Student: How does this 75-residue minibinder sit on its target, a bacterial CENP-V/GFA domain-containing protein?

Target: MSVHKGRCLCGSATFTIEGDFEAFFLCHCGYCRKDTGSAHAANLFSSTASLAWTSGEDKVRSFTLAGTRHAKAFCTECGSALPNLQMDGKLLVVPAGCLDTPVSLKPAGHIFTASRADWDDSLETVPEFEALPS

Starting design: GGETPAQKFEREAVDLADEVLELFVEQNPEKASPKNRRRFRKLAIQAIIVILYMLDVSREEKRRMALKFIRKAVQ

Tutor: All structures and outcomes here are model predictions, with nothing measured experimentally. The binder's helix 2 lays Q46, I49, V50 and Y53 across a largely hydrophobic surface, including target A23, F25, F45 and L91. F9 from helix 1 and F69 from helix 3 add further packing.

Student: The first round is E10D+V50M+F69R. Binder E10 touches target T48 near target E22, V50 meets target F25 and F45, and F69 meets target F25 and A108. Does complementarity improve?

Tutor: No, predicted binding worsens greatly, and no reliable pose emerges. Arginine may suit that hydrophobic patch poorly, but the mutations cannot be judged separately.

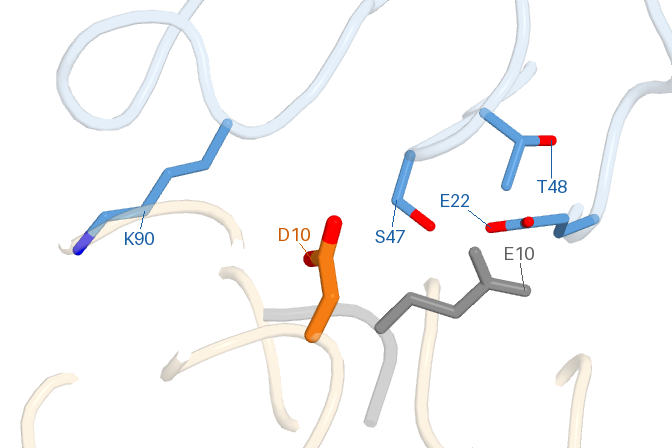
E10D overlaid on the earlier pose near target E22, S47 and T48, with the old side chain gray, the new orange and target residues blue. The close-ups each come from a single predicted structure, whose polar contacts are dashed; only those that persist from model to model count as bonds in the text.

Student: Binder Q46 rests against target A23, F25 and A108. Pick the word for binding with Q46R: stronger or weaker?

Tutor: Much weaker, in the prediction, and the binder's placement becomes uncertain. A longer, charged side chain probably fits badly among these nonpolar neighbours.

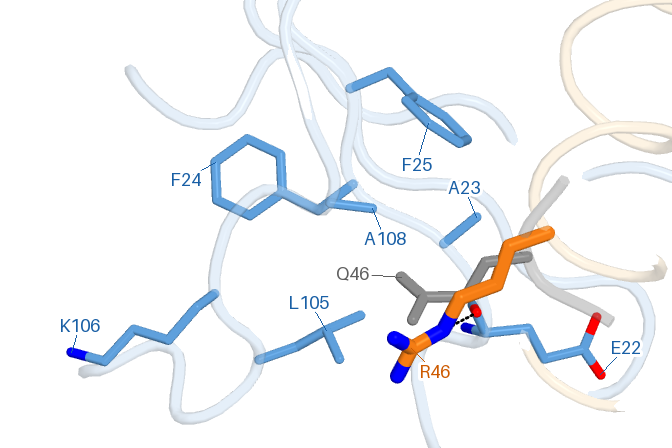
Q46R beside target A23, F25 and A108.

Student: F9 contacts target S47, M87, K90 and L91, while L52 in helix 2 grazes target R69 and M87. After F9Y+L52Y, does binding go down?

Tutor: Yes, predicted binding goes down, without a dependable pose. Either the added hydroxyl at 9 or the ring at 52 could be hard to accommodate.

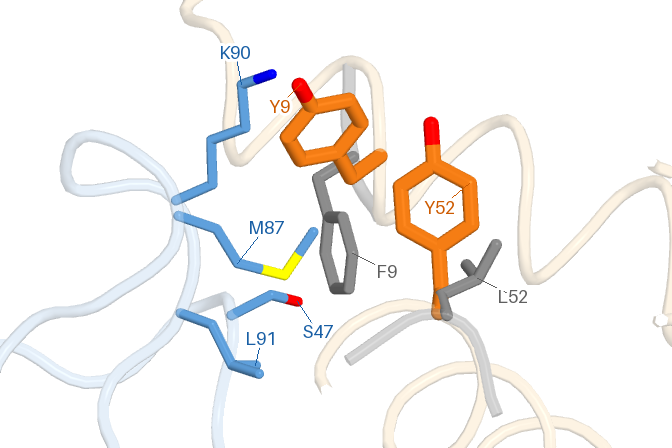
F9Y+L52Y overlaid on the earlier pose near target S47, M87, K90 and L91.

Student: L55, in the loop after helix 2, brushes target R69, and binder F69 lies against target F25 and A108. Is L55F+F69L worth synthesizing for tighter binding?

Tutor: No, it is predicted to bind worse, and its pose is unresolved. Extra loop bulk or the loss of helix 3's aromatic contact might be responsible.

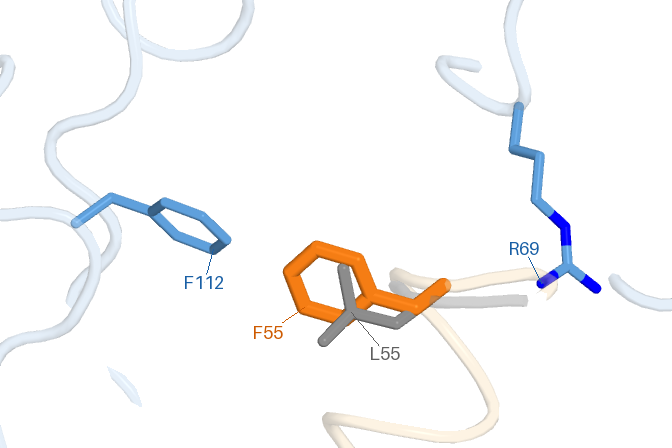
L55F with target R69 and F112.

Student: A6 in helix 1 skims target S47, G89 and K90, and Q46 meets target A23, F25 and A108. Y53 nestles among target F45, M87, L91 and V93, hydrogen-bonding to target Q86. Is A6E+Q46V+Y53W likely to be stickier?

Tutor: No, it is expected to be far less sticky. With several changes and no trustworthy pose, the cause stays open.

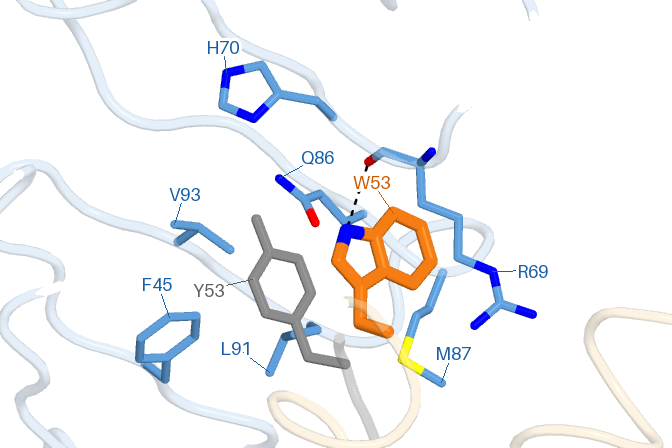
Y53W among target F45, Q86, M87 and L91.

Student: Binder A47, in helix 2, only just reaches target F25. Where does A47K stand relative to the template, our best design so far?

Tutor: Far behind in predicted binding, with no settled placement. Alanine's small size may matter here, since lysine brings length and charge beside an aromatic ring.

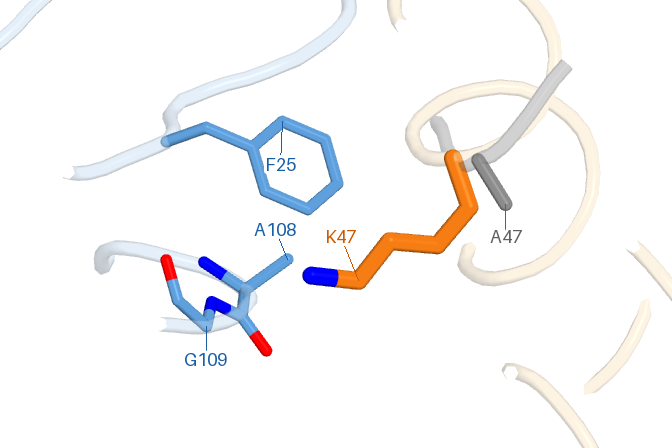
A47K overlaid on the earlier pose near target F25, A108 and G109.

Student: Loop residue L55 makes only glancing contact with target R69. Does L55A improve complementarity?

Tutor: Yes, predicted binding improves greatly, and this becomes the template. A55 still only grazes target R69, and binder M54 loses contact with target I111, so the contacts don't explain the gain. Perhaps a smaller side chain lets the loop settle more comfortably.

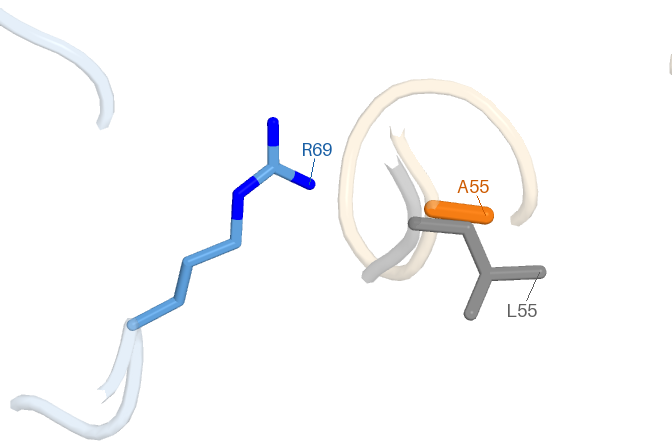
L55A beside target R69.

Student: In this template, E10 hydrogen-bonds to target S47 and touches target T48, near the similarly charged target E22. Q46 meets target A23 and F25. Is binding with E10R+Q46M stronger or weaker?

Tutor: Much weaker, as modelled. R10 forms a salt bridge with target E22, but M46 leaves target F25, touching target E22, A23 and L105. Binder A6 and I49 lose contact with target K90 and A23, respectively. Disturbed packing plausibly outweighs the charge pairing.

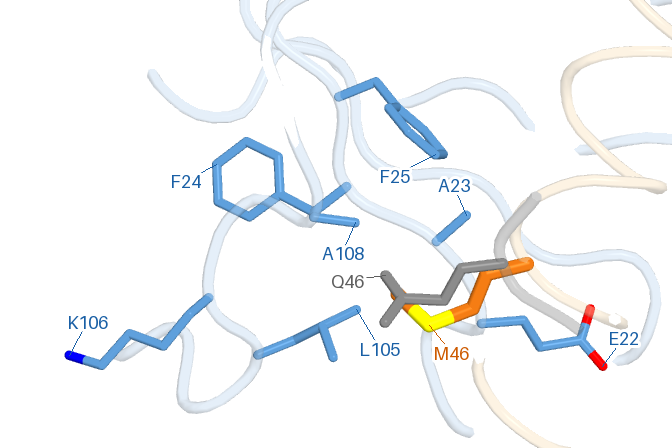
Q46M with target E22, A23, F25 and L105.

Student: Binder D56, in the loop, lightly touches target R69. After D56S, does binding drop?

Tutor: Yes, predicted binding drops. Serine keeps that faint contact but lacks the negative charge, so it may lose an attraction to arginine that needs no close packing.

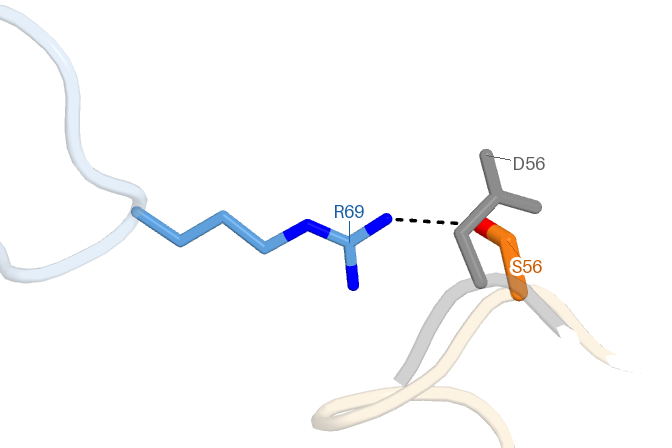
D56S beside target R69.

Student: I49 sits against target A23, F45 and L91, and V50 against target F25. Is I49N+V50Y worth making for tighter binding?

Tutor: No, it is predicted to bind far worse, with no credible pose. Asparagine puts a polar group on a greasy surface, and tyrosine may crowd it; either could hurt.

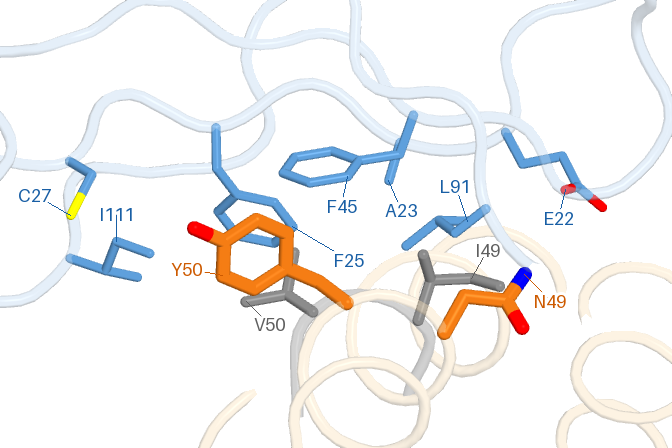
I49N+V50Y overlaid on the earlier pose near target A23, F25, F45 and L91.

Student: F9 contacts target S47, M87, K90 and L91. Q46 rests on target A23 and F25, with binder A47 brushing the latter. Would F9Y+Q46V+A47Q make the binder stickier?

Tutor: No, the prediction is far less sticky, with uncertain placement. F9Y and Q46V have each appeared in another losing combination, which casts suspicion on them without isolating either.

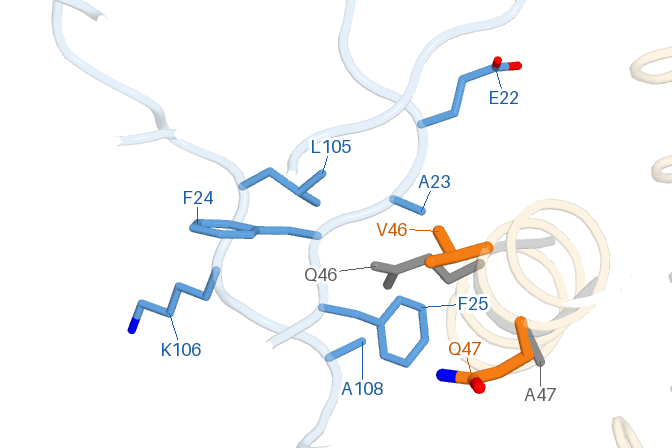
Q46V+A47Q overlaid on the earlier pose near target A23, F24 and F25.

Student: E10 engages target S47 and T48, binder A47 grazes target F25, and I49 meets target A23, F45 and L91. Where does E10Q+A47I+I49P stand against the template?

Tutor: Far behind in computed binding. Q10 touches target S47 and T48, and I47 leans on target F25, but P49 scarcely reaches target E22 and L91. Q46 loses target F25, and Y53 its hydrogen bond to target Q86. Proline may distort helix 2 while also removing hydrophobic bulk.

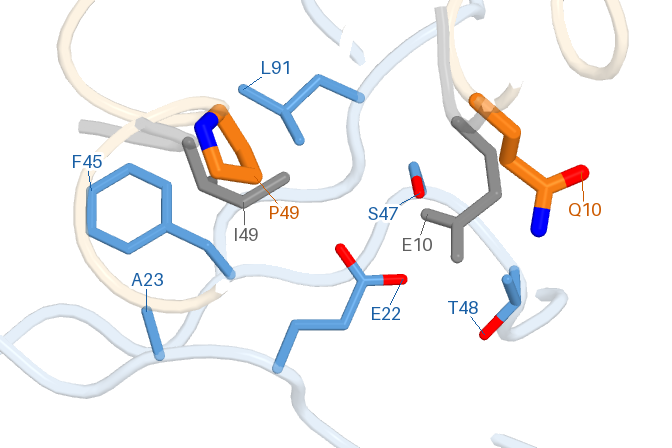
E10Q+I49P with target E22, F45, S47 and L91.

Student: E10 lies by target E22, S47 and T48, while M54, ending helix 2, touches target F112. Does E10R+M54K improve complementarity?

Tutor: Yes, predicted binding improves, and both mutations enter the template. R10 contacts the same neighbours and forms a salt bridge with target E22, while K54 keeps target F112, presumably through its hydrocarbon stem. The charge pairing may help, but E10R also appeared in a losing variant, and neither mutation is isolated.

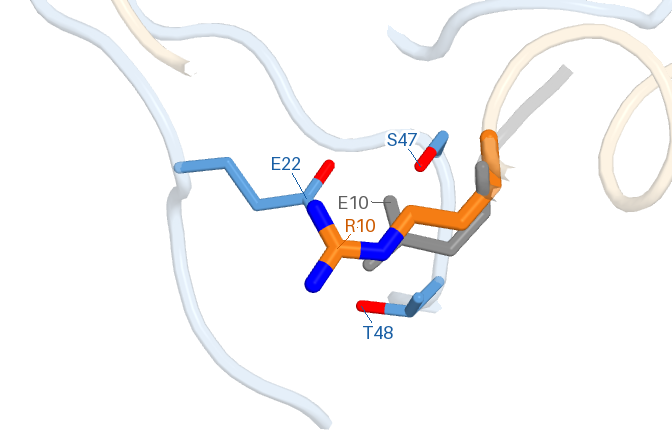
E10R with target E22, S47 and T48.

Student: R10 now pairs with target E22, Q46 meets target A23 and F25, and F69 meets target F25 and A108. Is binding with R10Y+Q46E+F69W stronger or weaker?

Tutor: Much weaker, by prediction. Y10 keeps its neighbours but loses the salt bridge. E46 adds target A108 and a hydrogen bond to target F24's backbone, W69 trades target A108 for I111, and binder I49 loses target F45. Partly burying a charge at 46 might cost more than the hydrogen bond repays.

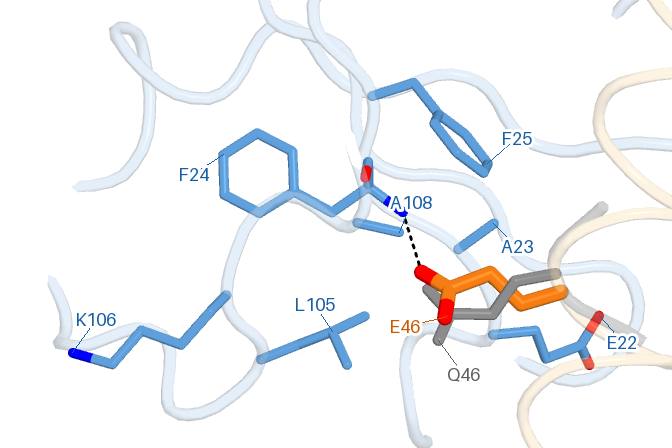
Q46E with target A23, F24, F25 and A108.

Student: Q46 lies on target A23 and F25, binder A47 skims that same ring, and L52 has a backbone hydrogen bond with target R69. After Q46R+A47S+L52Y, does binding go down?

Tutor: Yes, predicted binding falls sharply. Binder S47 and Y52 preserve the old contacts, but R46 retains only target A23. F9 loses target L91, and Y53 loses target M87. Q46R is the likeliest cause, since it also does badly alone.

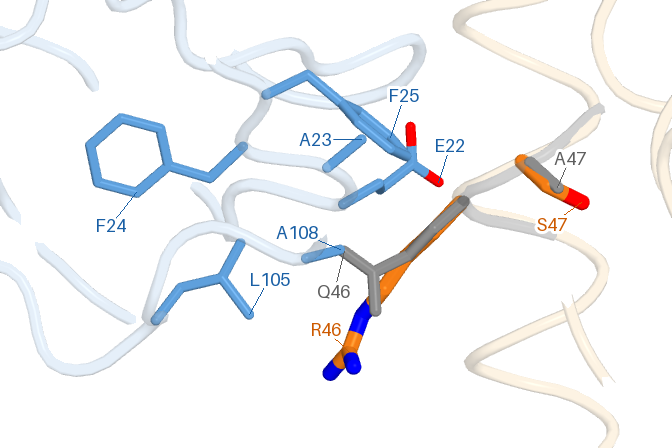
Q46R+A47S near target A23, F24 and F25.

Student: F9 touches target S47, M87, K90 and L91, R10 pairs with target E22, and F69 covers target F25 and A108. Is F9M+R10P+F69L worth synthesizing?

Tutor: No, expected binding is far worse, and no convincing pose appears. Removing aromatic rings and placing proline within helix 1 could undermine both packing and fold.

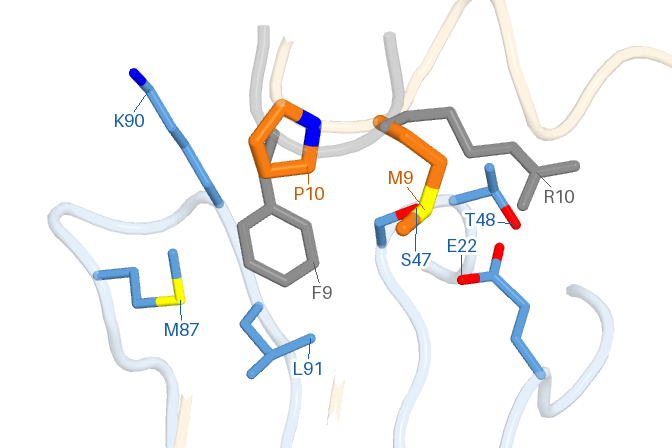
F9M+R10P near target E22, S47, M87 and K90.

Student: R10 bridges to target E22, and L52 and Y53 have backbone hydrogen bonds with target R69. Y53 also contacts target F45, M87, L91 and V93 and hydrogen-bonds to target Q86. Is R10E+L52D+Y53W likely to be stickier?

Tutor: Yes, it is predicted to be stickier and becomes the template. W53 lies against target C27, F45 and L91, and the hydrogen bonds at 52 and 53 persist. E10 regains its hydrogen bond to target S47, though it again faces a like charge. V50 gains target F45, while F9 loses target L91 and A55 loses a backbone hydrogen bond with target R69. The broader ring may fill the surface better, or D52 may favor the nearby arginine; the credit cannot be divided.

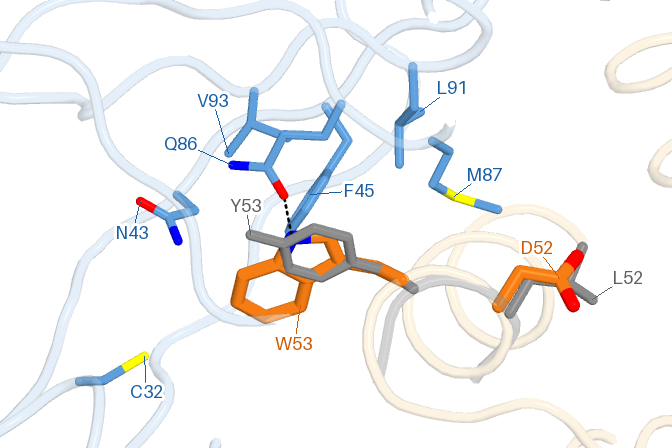
L52D+Y53W with target F45, Q86, M87 and L91.

Student: P5 in helix 1 touches target K90, D52 has its backbone bond with target R69, and W53 engages target C27, F45, Q86 and L91. Where does P5E+D52I+W53V stand?

Tutor: Far behind the template in predicted binding. E5 keeps target K90, I52 adds target M87, and K54 gains target I111. However, V53 retains only target F45 and its backbone bond with target R69, while F9 loses target M87 and V50 loses target F45. Shrinking the aromatic anchor is a plausible cause, though removing the charge at 52 may contribute.

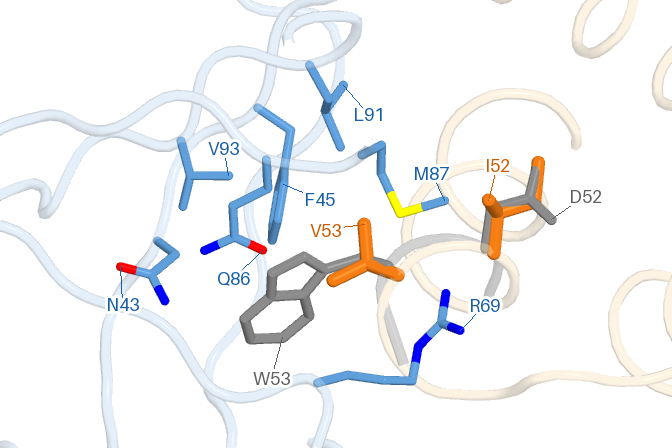
D52I+W53V with target F45, R69, Q86 and M87.

Student: Which design comes out best overall?

Tutor: The one carrying L52D+Y53W+M54K+L55A, with position 10 back at glutamate. It is predicted to bind far better than the start. Its confidently modelled interface includes a salt bridge from D56 to target R69 and a hydrogen bond from Q46 to target F24's backbone.

Final design: GGETPAQKFEREAVDLADEVLELFVEQNPEKASPKNRRRFRKLAIQAIIVIDWKADVSREEKRRMALKFIRKAVQ

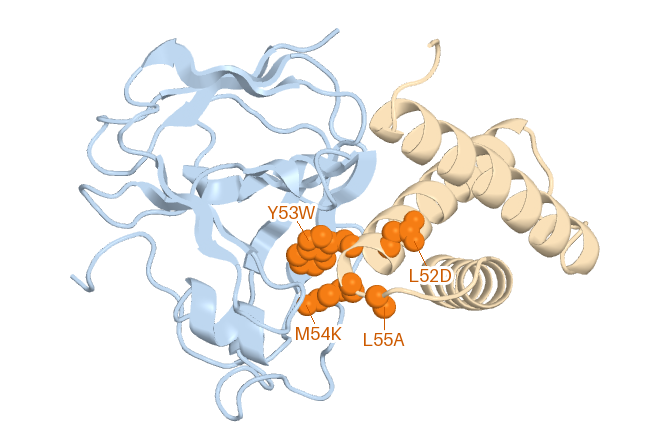
The final complex, with the target pale blue, the binder pale orange and side chains that differ from the start as orange spheres.

Student: So what does this target want from a binder?

Tutor: The predictions favor a helix covering target F25, F45 and L91, with hydrophobic I49 and V50, neutral glutamine at 46 and small alanine at 47. Position 53 suits a large aromatic side chain able to hydrogen-bond to target Q86. Binder F9 and F69 extend the packing, although they, like 49, 50 and 53, change only in combinations.

Near target R69, the predictions prefer alanine at 55 and a negative charge at 56. Aspartate at 52 and lysine at 54 are accommodated, and position 10 can carry either charge. They argue against long, positive side chains at 46 and 47 and, less directly, against proline within the contacting helices, a polar residue at 49 and shrinking the aromatic anchors.